# Designing a minibinder against a DUF1902 protein

The target is a DUF1902 domain-containing protein from the Burkholderia cepacia complex.

Target sequence: MSKVKVLALWDADAGVFSARSDDVRGFNVEAETMPELIREIEDMLPEMMRENGMEVGSGVDYEIDAQYHGVAHALEA

Starting minibinder: ESYYERDGDVLRPYFDLRGSRISDEEKERFLENLDEFMRRFEEDPEYRGMELSIRVRIRKVGRERREAQ

The predicted pose of the binder on its target:
């Protein structure tokens, strides 16, 4: 209740990270890299919270939990 | 705080950034280190065929701990 939780997973079929939140309806952010994803989440989260009628003070307490699962395919030189 | 655990053919790094005042510089450095790690994992032949399971947590709290519920 005191903070918004955002979960992000790598979607291998789409080739992007996809982030959602059970606390904020309709929040959906996609990005090709984890740094881009986290920046998009921070940029969009306050606005989406406002659209959901949630309190957005001078700062938003949040937790981003992002996971990537994959196999390394290091290339031969 | 970051650490990693290796369990056979599985590498489980954990990247954690927490604070009430996370500066843009701290955040950018954290993300650059994460990106560099993921790139090295893809490029270094030592990791070929290994499974990577990354967990990243960024926690910004508006106040320190005065309002814990």
């Amino acid at each position: 209740m005191s903070k918004v939780k955002v979960l992000a997973l790598w979607d291998a079929d789409a080739g992007v990270f996809s982030a959602r939140s059970d606390d904020v309806r309709g929040f959906n952010v996609e990005a090709e890299t984890m740094p881009e994803l986290i920046r998009e989440i921070e940029d969009m989260l306050p606005e989406m919270m406002r659209e959901n009628g949630m309190e957005v003070g001078s700062g938003v307490d949040y937790e981003i939990d992002a996971q990537y699962h994959g196999v390394a395919h290091a290339l031969e030189a | 705080e970051s650490y990693y655990e290796r369990d056979g053919d599985v590498l489980r790094p954990y990247f954690d950034l927490r604070g009430s005042r996370i500066s843009d510089e701290e955040k950018e450095r954290f993300l650059e280190n994460l990106d560099e790690f993921m790139r090295r994992f893809e490029e270094d032949p030592e990791y070929r065929g290994m499974e990577l399971s990354i967990r990243v947590r960024i926690r910004k709290v508006g106040r320190e701990r005065r309002e814990a519920q």

Every structure and every effect on binding described here is computed rather than measured.

## The binder's third strand

The first variant, Y47I/L52V, is predicted to bind more weakly than the starting design, which remains the reference. Binder Tyr47 sits in a loop and only grazes target Ala72. Leu52, on the binder's third strand, lies against target Tyr68 and pairs its backbone with target Gly70. The variant cannot be placed reliably, so its contacts are unknown. A shorter valine may cover the Tyr68 ring less well, but either edit could be responsible.

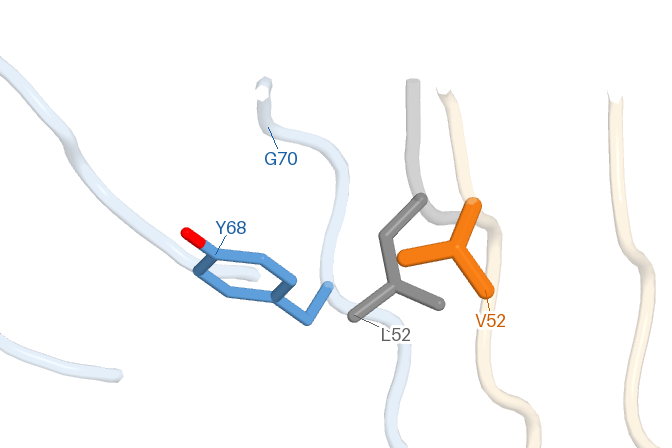
L52V laid onto the reference pose near target Tyr68 and Gly70, with the old side chain gray, the new one orange and target residues blue. The close-ups each come from a single predicted structure, whose polar contacts are dashed; the text follows the consensus of the predictions, so the two can differ.

With E51Q/V56E, the design is predicted to bind much more weakly. In the reference, binder Glu51 hydrogen-bonds to target His69, while binder Val56 touches target Met34 and pairs with the backbone of target Ala66. No trustworthy arrangement emerges for the variant. Glutamine can still form hydrogen bonds, so burying a carboxylate beside Met34 seems the likelier problem, though the edits are not separated.

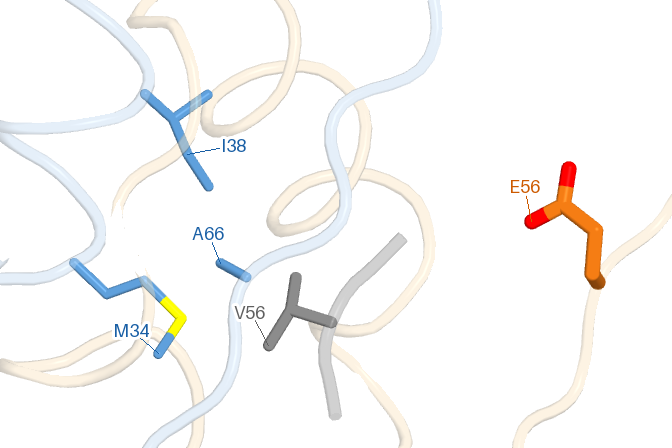
V56E laid onto the reference pose, with target Met34, Ile38 and Ala66.

R63H, at the far end of the strand, leaves predicted binding about the same. The arginine only brushes target Asp61, and the histidine makes similarly marginal contact with target Gly59 and Asp61. Apparently little depends on a full positive charge here.

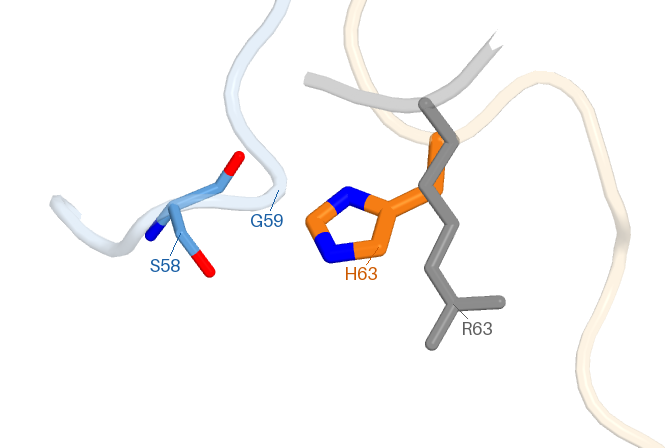
R63H beside target Ser58 and Gly59.

Two residues back, V61L also makes no appreciable difference to predicted binding. Valine and leucine both just reach target Asp61, and a slightly longer hydrocarbon presumably has nothing new to offer an acidic neighbor.

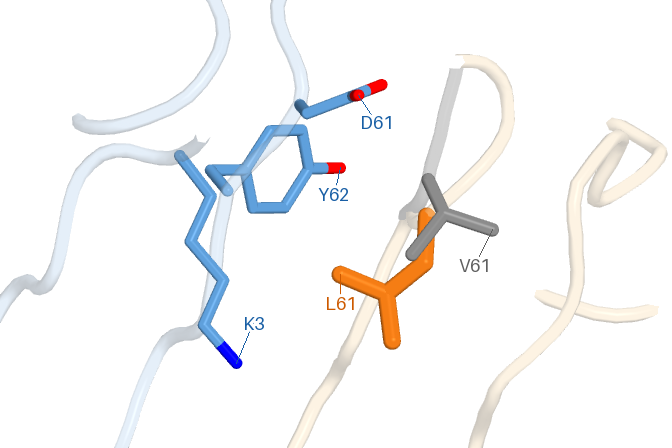
V61L with target Lys3, Asp61 and Tyr62.

The L52R variant is predicted to bind far more weakly. It gives up the leucine that rests on target Tyr68, next to the backbone pairing with target Gly70, and it has no dependable modelled position. Arginine is long and costly to remove from water. Together with the earlier variant containing L52V, this suggests a site suited to a nonpolar side chain of about leucine's size.

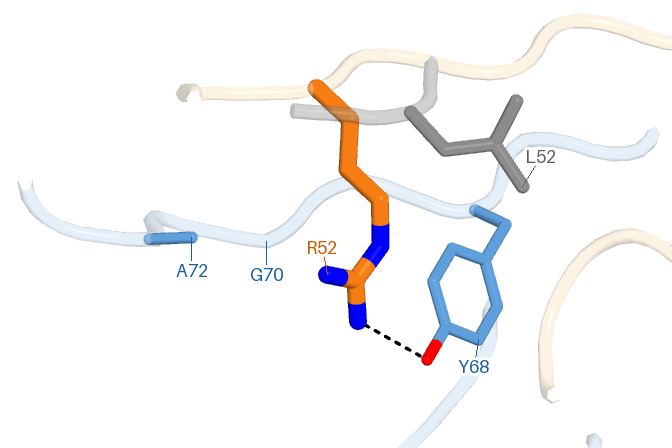
L52R among target Tyr68, Gly70 and Ala72.

## The binder's helix

E28K reverses a charge on the binder's helix, and predicted binding is essentially unchanged. Glu28 forms a salt bridge with target Arg39, whereas the lysine finds no lasting partner. Elsewhere, binder Arg57 settles against target Glu63. The lost bridge seems to be worth little, as is common for ion pairs exposed to water.

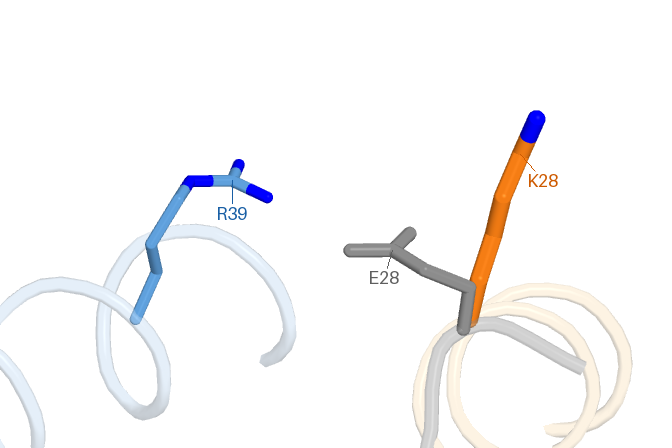
E28K and target Arg39.

One turn along, L31R is predicted to bind more weakly. Binder Leu31 nestles among target Pro35, Ile38 and Arg39. The variant's placement is too uncertain to read, but an arginine would probably bring charge into a largely nonpolar patch and close to another arginine.

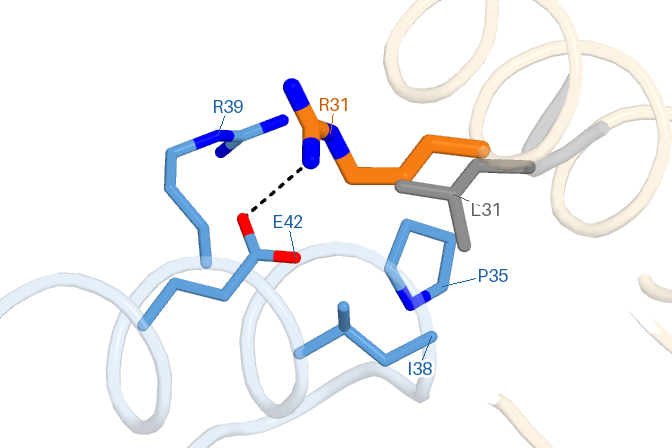
L31R facing target Pro35, Ile38, Arg39 and Glu42.

Lengthening an acid with D35E has no clear effect on predicted binding. Both aspartate and glutamate lean on target Pro35, so the extra methylene changes neither the charge nor the partner.

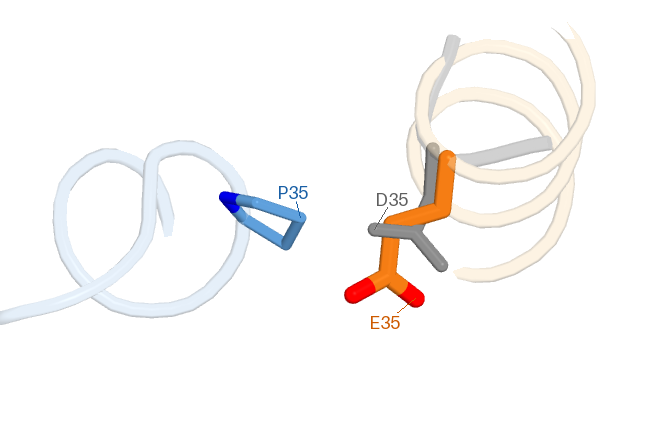
D35E next to target Pro35.

M38Q is predicted to bind about as tightly as the reference, still the starting design. Glutamine keeps the methionine's contact with target Tyr68. Binder Glu42 gains a hydrogen bond to that tyrosine, while binder Lys27 stops packing against the target's own Glu42. These shifts may offset each other, and the position appears to tolerate a polar group.

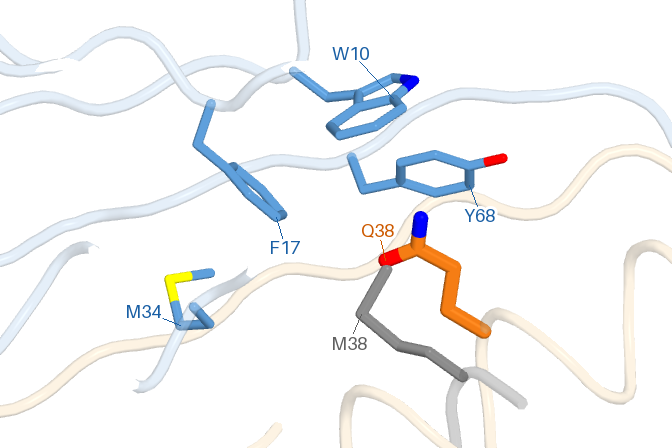
M38Q with target Trp10, Phe17, Met34 and Tyr68.

## The C-terminal end of the strand

V61R is predicted to bind more tightly and becomes the reference. Valine made only glancing contact with target Asp61, and arginine does little more with target Val60 and Asp61. The clearer changes lie elsewhere: binder Gly62 gains a backbone hydrogen bond with target Val60, and binder Leu31 and Asp35 reach target Met34 and Thr33, respectively, although binder Lys27 loses its packing against target Glu42. Since leucine did nothing here, a positive charge near Asp61 may be what helps the strand pair further along.

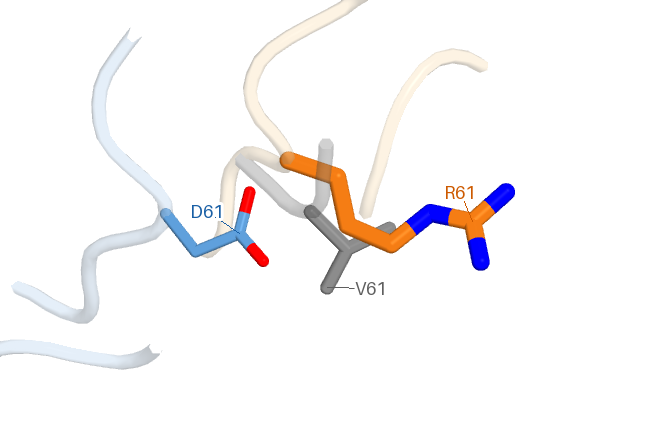
V61R beside target Asp61.

Adding G62A gives a design predicted to bind more tightly again, so the reference now carries V61R/G62A. Glycine contributed only backbone hydrogen bonds, to target Val60 and Asp61. Alanine keeps the Val60 bond and tucks against target Glu42, Pro46 and Tyr62. Its methyl group plausibly fills a small hollow while making the strand less flexible.

The rest of the interface adjusts too. Binder Arg18 forms a salt bridge with target Glu63, and binder Met38 meets target Met34. Binder Lys27 loses its bridge to target Glu42, and binder Asp35 and Val56 draw away from target Pro35 and Met34, respectively.

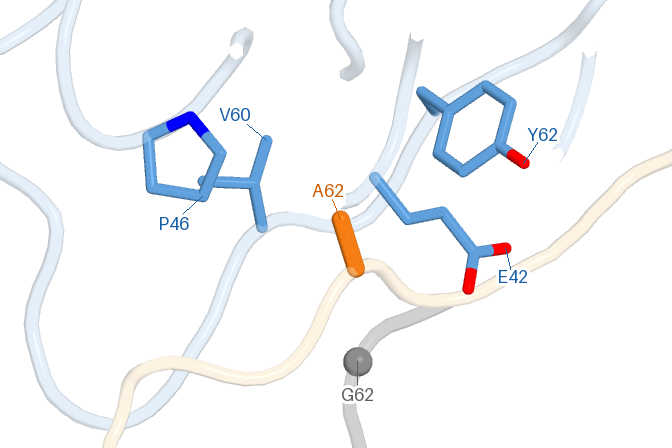
G62A, with the old binder laid onto the new pose, among target Glu42, Pro46, Val60 and Tyr62.

## Across the helix and strand faces

M38R leaves predicted binding level with this reference. On the binder's helix, Met38 contacts target Phe17, Met34 and Tyr68. Arginine keeps Tyr68, reaches target Trp10 and hydrogen-bonds to the backbone of target Glu32. Binder Glu42 also comes against Tyr68, while binder Arg18 packs less closely with target Glu63. It looks like an even exchange of nonpolar contact for a partly polar set.

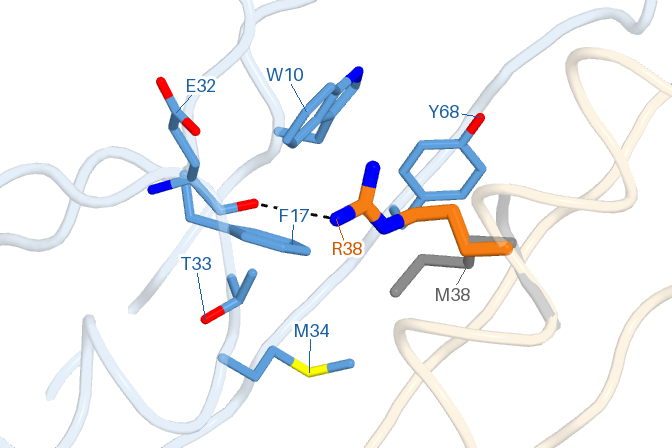
M38R surrounded by target Trp10, Phe17, Glu32, Thr33, Met34 and Tyr68.

On the strand, R59N is predicted to bind neither more tightly nor more weakly. Arg59 lies along target Glu63 but is also near the like charge of target Lys3. Asparagine leaves Glu63 and instead touches and hydrogen-bonds to Lys3. Relief from repulsion may be balanced by the loss of an acidic partner.

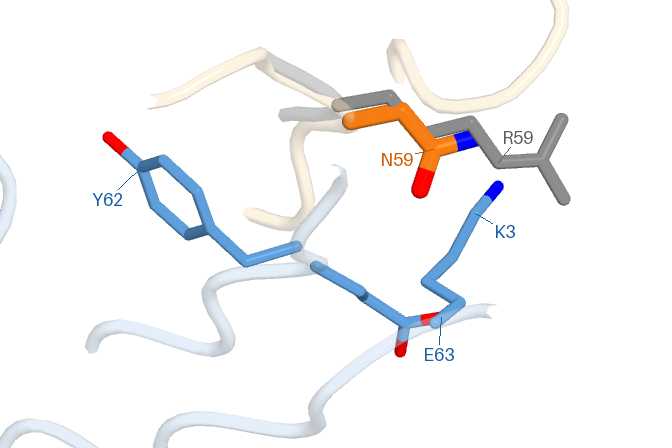
R59N with target Lys3, Tyr62 and Glu63.

Predicted binding also holds steady with E28W. In the current reference, binder Glu28 has no persistent target contact, while tryptophan spreads over target Pro35, Ile38 and Arg39. However, binder Leu34 and Met38 both lose touch with target Met34. The bulky ring may gain contact at one end of the helix at the expense of packing further along.

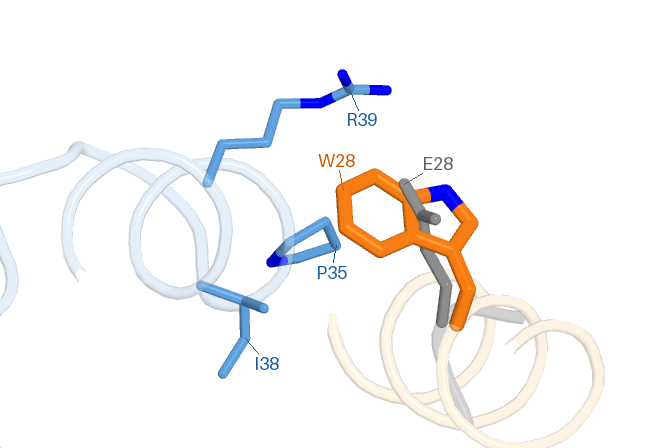
E28W against target Pro35, Ile38 and Arg39.

The charge reversal R63E produces no real change in predicted binding. Either side chain merely skims target Ser58 and Gly59. Binder Met38 and Glu51 lose contact with target Met34 and Val71, respectively, at no evident cost. As with histidine earlier, position 63 seems too peripheral for its charge to matter.

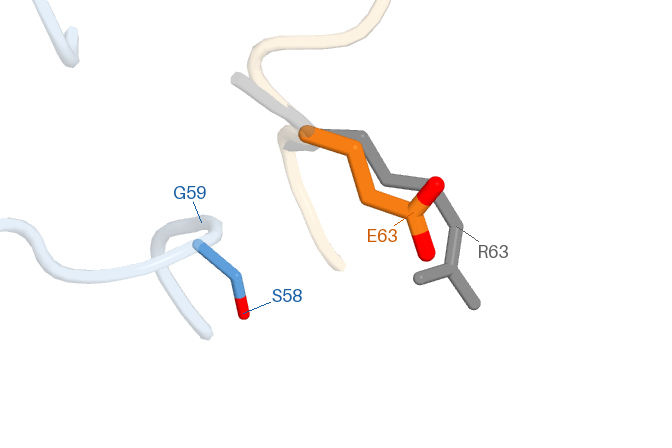
R63E near target Ser58 and Gly59.

The paired edits M38R/S53Y are predicted to bind about as tightly as the reference and are not kept. Binder Arg38 again trades target Phe17 and Met34 for Trp10 and the Glu32 backbone. On the strand, Tyr53 preserves the serine's hydrogen bond to target His69 and adds ring packing, and binder Glu51 also hydrogen-bonds to that histidine. The contacts do not explain why these additions bring no gain.

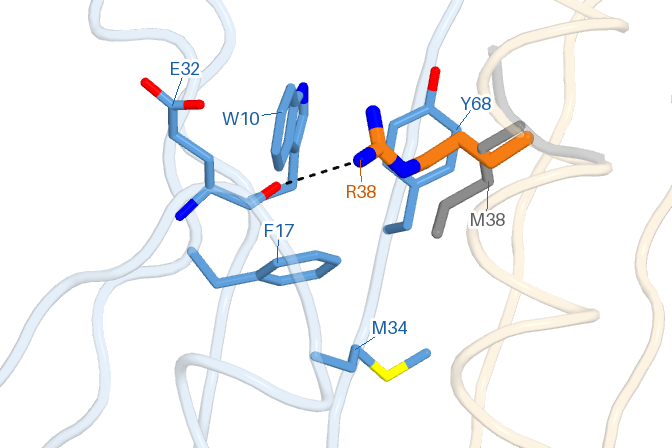
M38R in the double variant, with target Trp10, Phe17, Glu32, Met34 and Tyr68.

G49L, at the beginning of the strand, leaves predicted binding much as it was. Glycine pairs its backbone with target Ala72, whereas leucine only grazes that residue, and binder Leu34 and Met38 slip away from target Met34. This end of the pairing may be forgiving, though it is unclear why the losses cost so little.

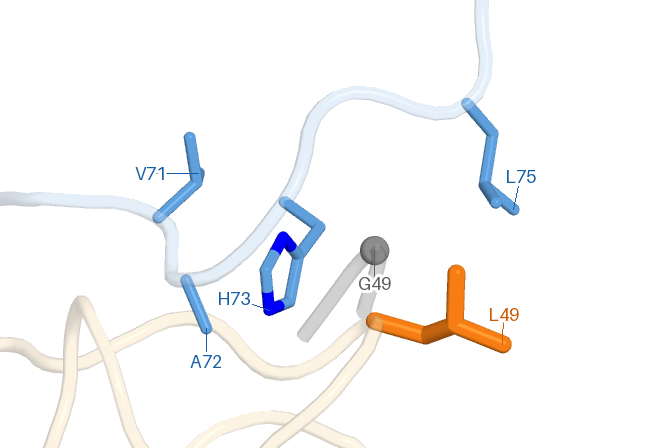
G49L alongside target Val71, Ala72, His73 and Leu75.

E28I/S53Y is predicted to bind more tightly, and both edits enter the reference. Isoleucine replaces an unengaged glutamate and makes a nonpolar contact with target Ile38, without the losses at Met34 seen with tryptophan. Binder Tyr53 again adds packing to the hydrogen bond with target His69, which binder Glu51 also bonds to. Because S53Y brought no gain alongside M38R, Ile28 is a plausible contributor, but neither edit is tested alone and they may work together.

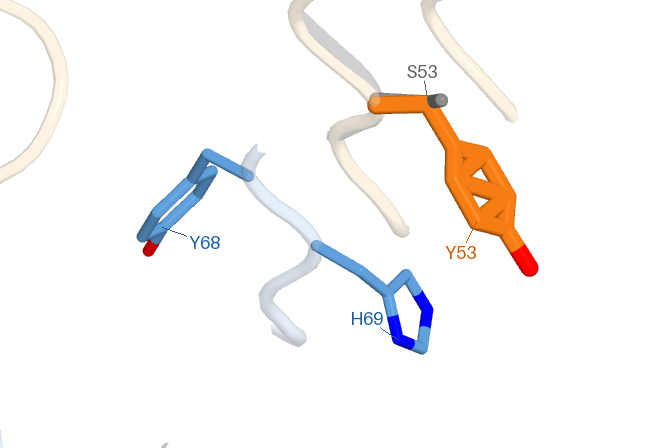
S53Y with target Tyr68 and His69.

## The assembled interface

The best design overall carries E28I/S53Y/V61R/G62A. Its interface is modelled with confidence, and it is predicted to bind far more tightly than the starting design.

Final minibinder: ESYYERDGDVLRPYFDLRGSRISDEEKIRFLENLDEFMRRFEEDPEYRGMELYIRVRIRKRARERREAQ

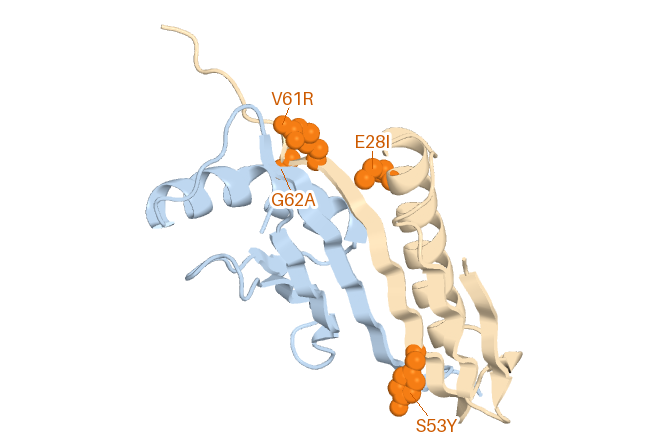
The whole final complex, target pale blue and binder pale orange, with the side chains of E28I/S53Y/V61R/G62A as orange spheres.

The predictions favor a binder that extends the target's sheet. Binder residues 49 to 64 run antiparallel to the target from Ala72 to Ser58, held by a ladder of backbone hydrogen bonds. Along this strand, they favor leucine at 52 against target Tyr68, probably a nonpolar residue at 56, arginine at 61 and alanine at 62 beside target Pro46 and Tyr62. Basic side chains complement the target's acidic stretch: in the final model, binder Arg55, Arg57, Arg59 and Arg61 form salt bridges along target Asp65, Glu63 and Asp61. Tyrosine at 53 fits against target His69, though its separate value is unproven.

On the binder's helix, the predictions favor medium-sized nonpolar side chains facing target Met34, Pro35 and Ile38, namely Leu31 and, at least together with Tyr53, Ile28. Binder positions 35, 38, 49, 59 and 63 tolerate the replacements tried without benefiting from them. What the predictions disfavor is charge in the nonpolar contacts: arginine at binder position 31 or 52, and probably glutamate at 56.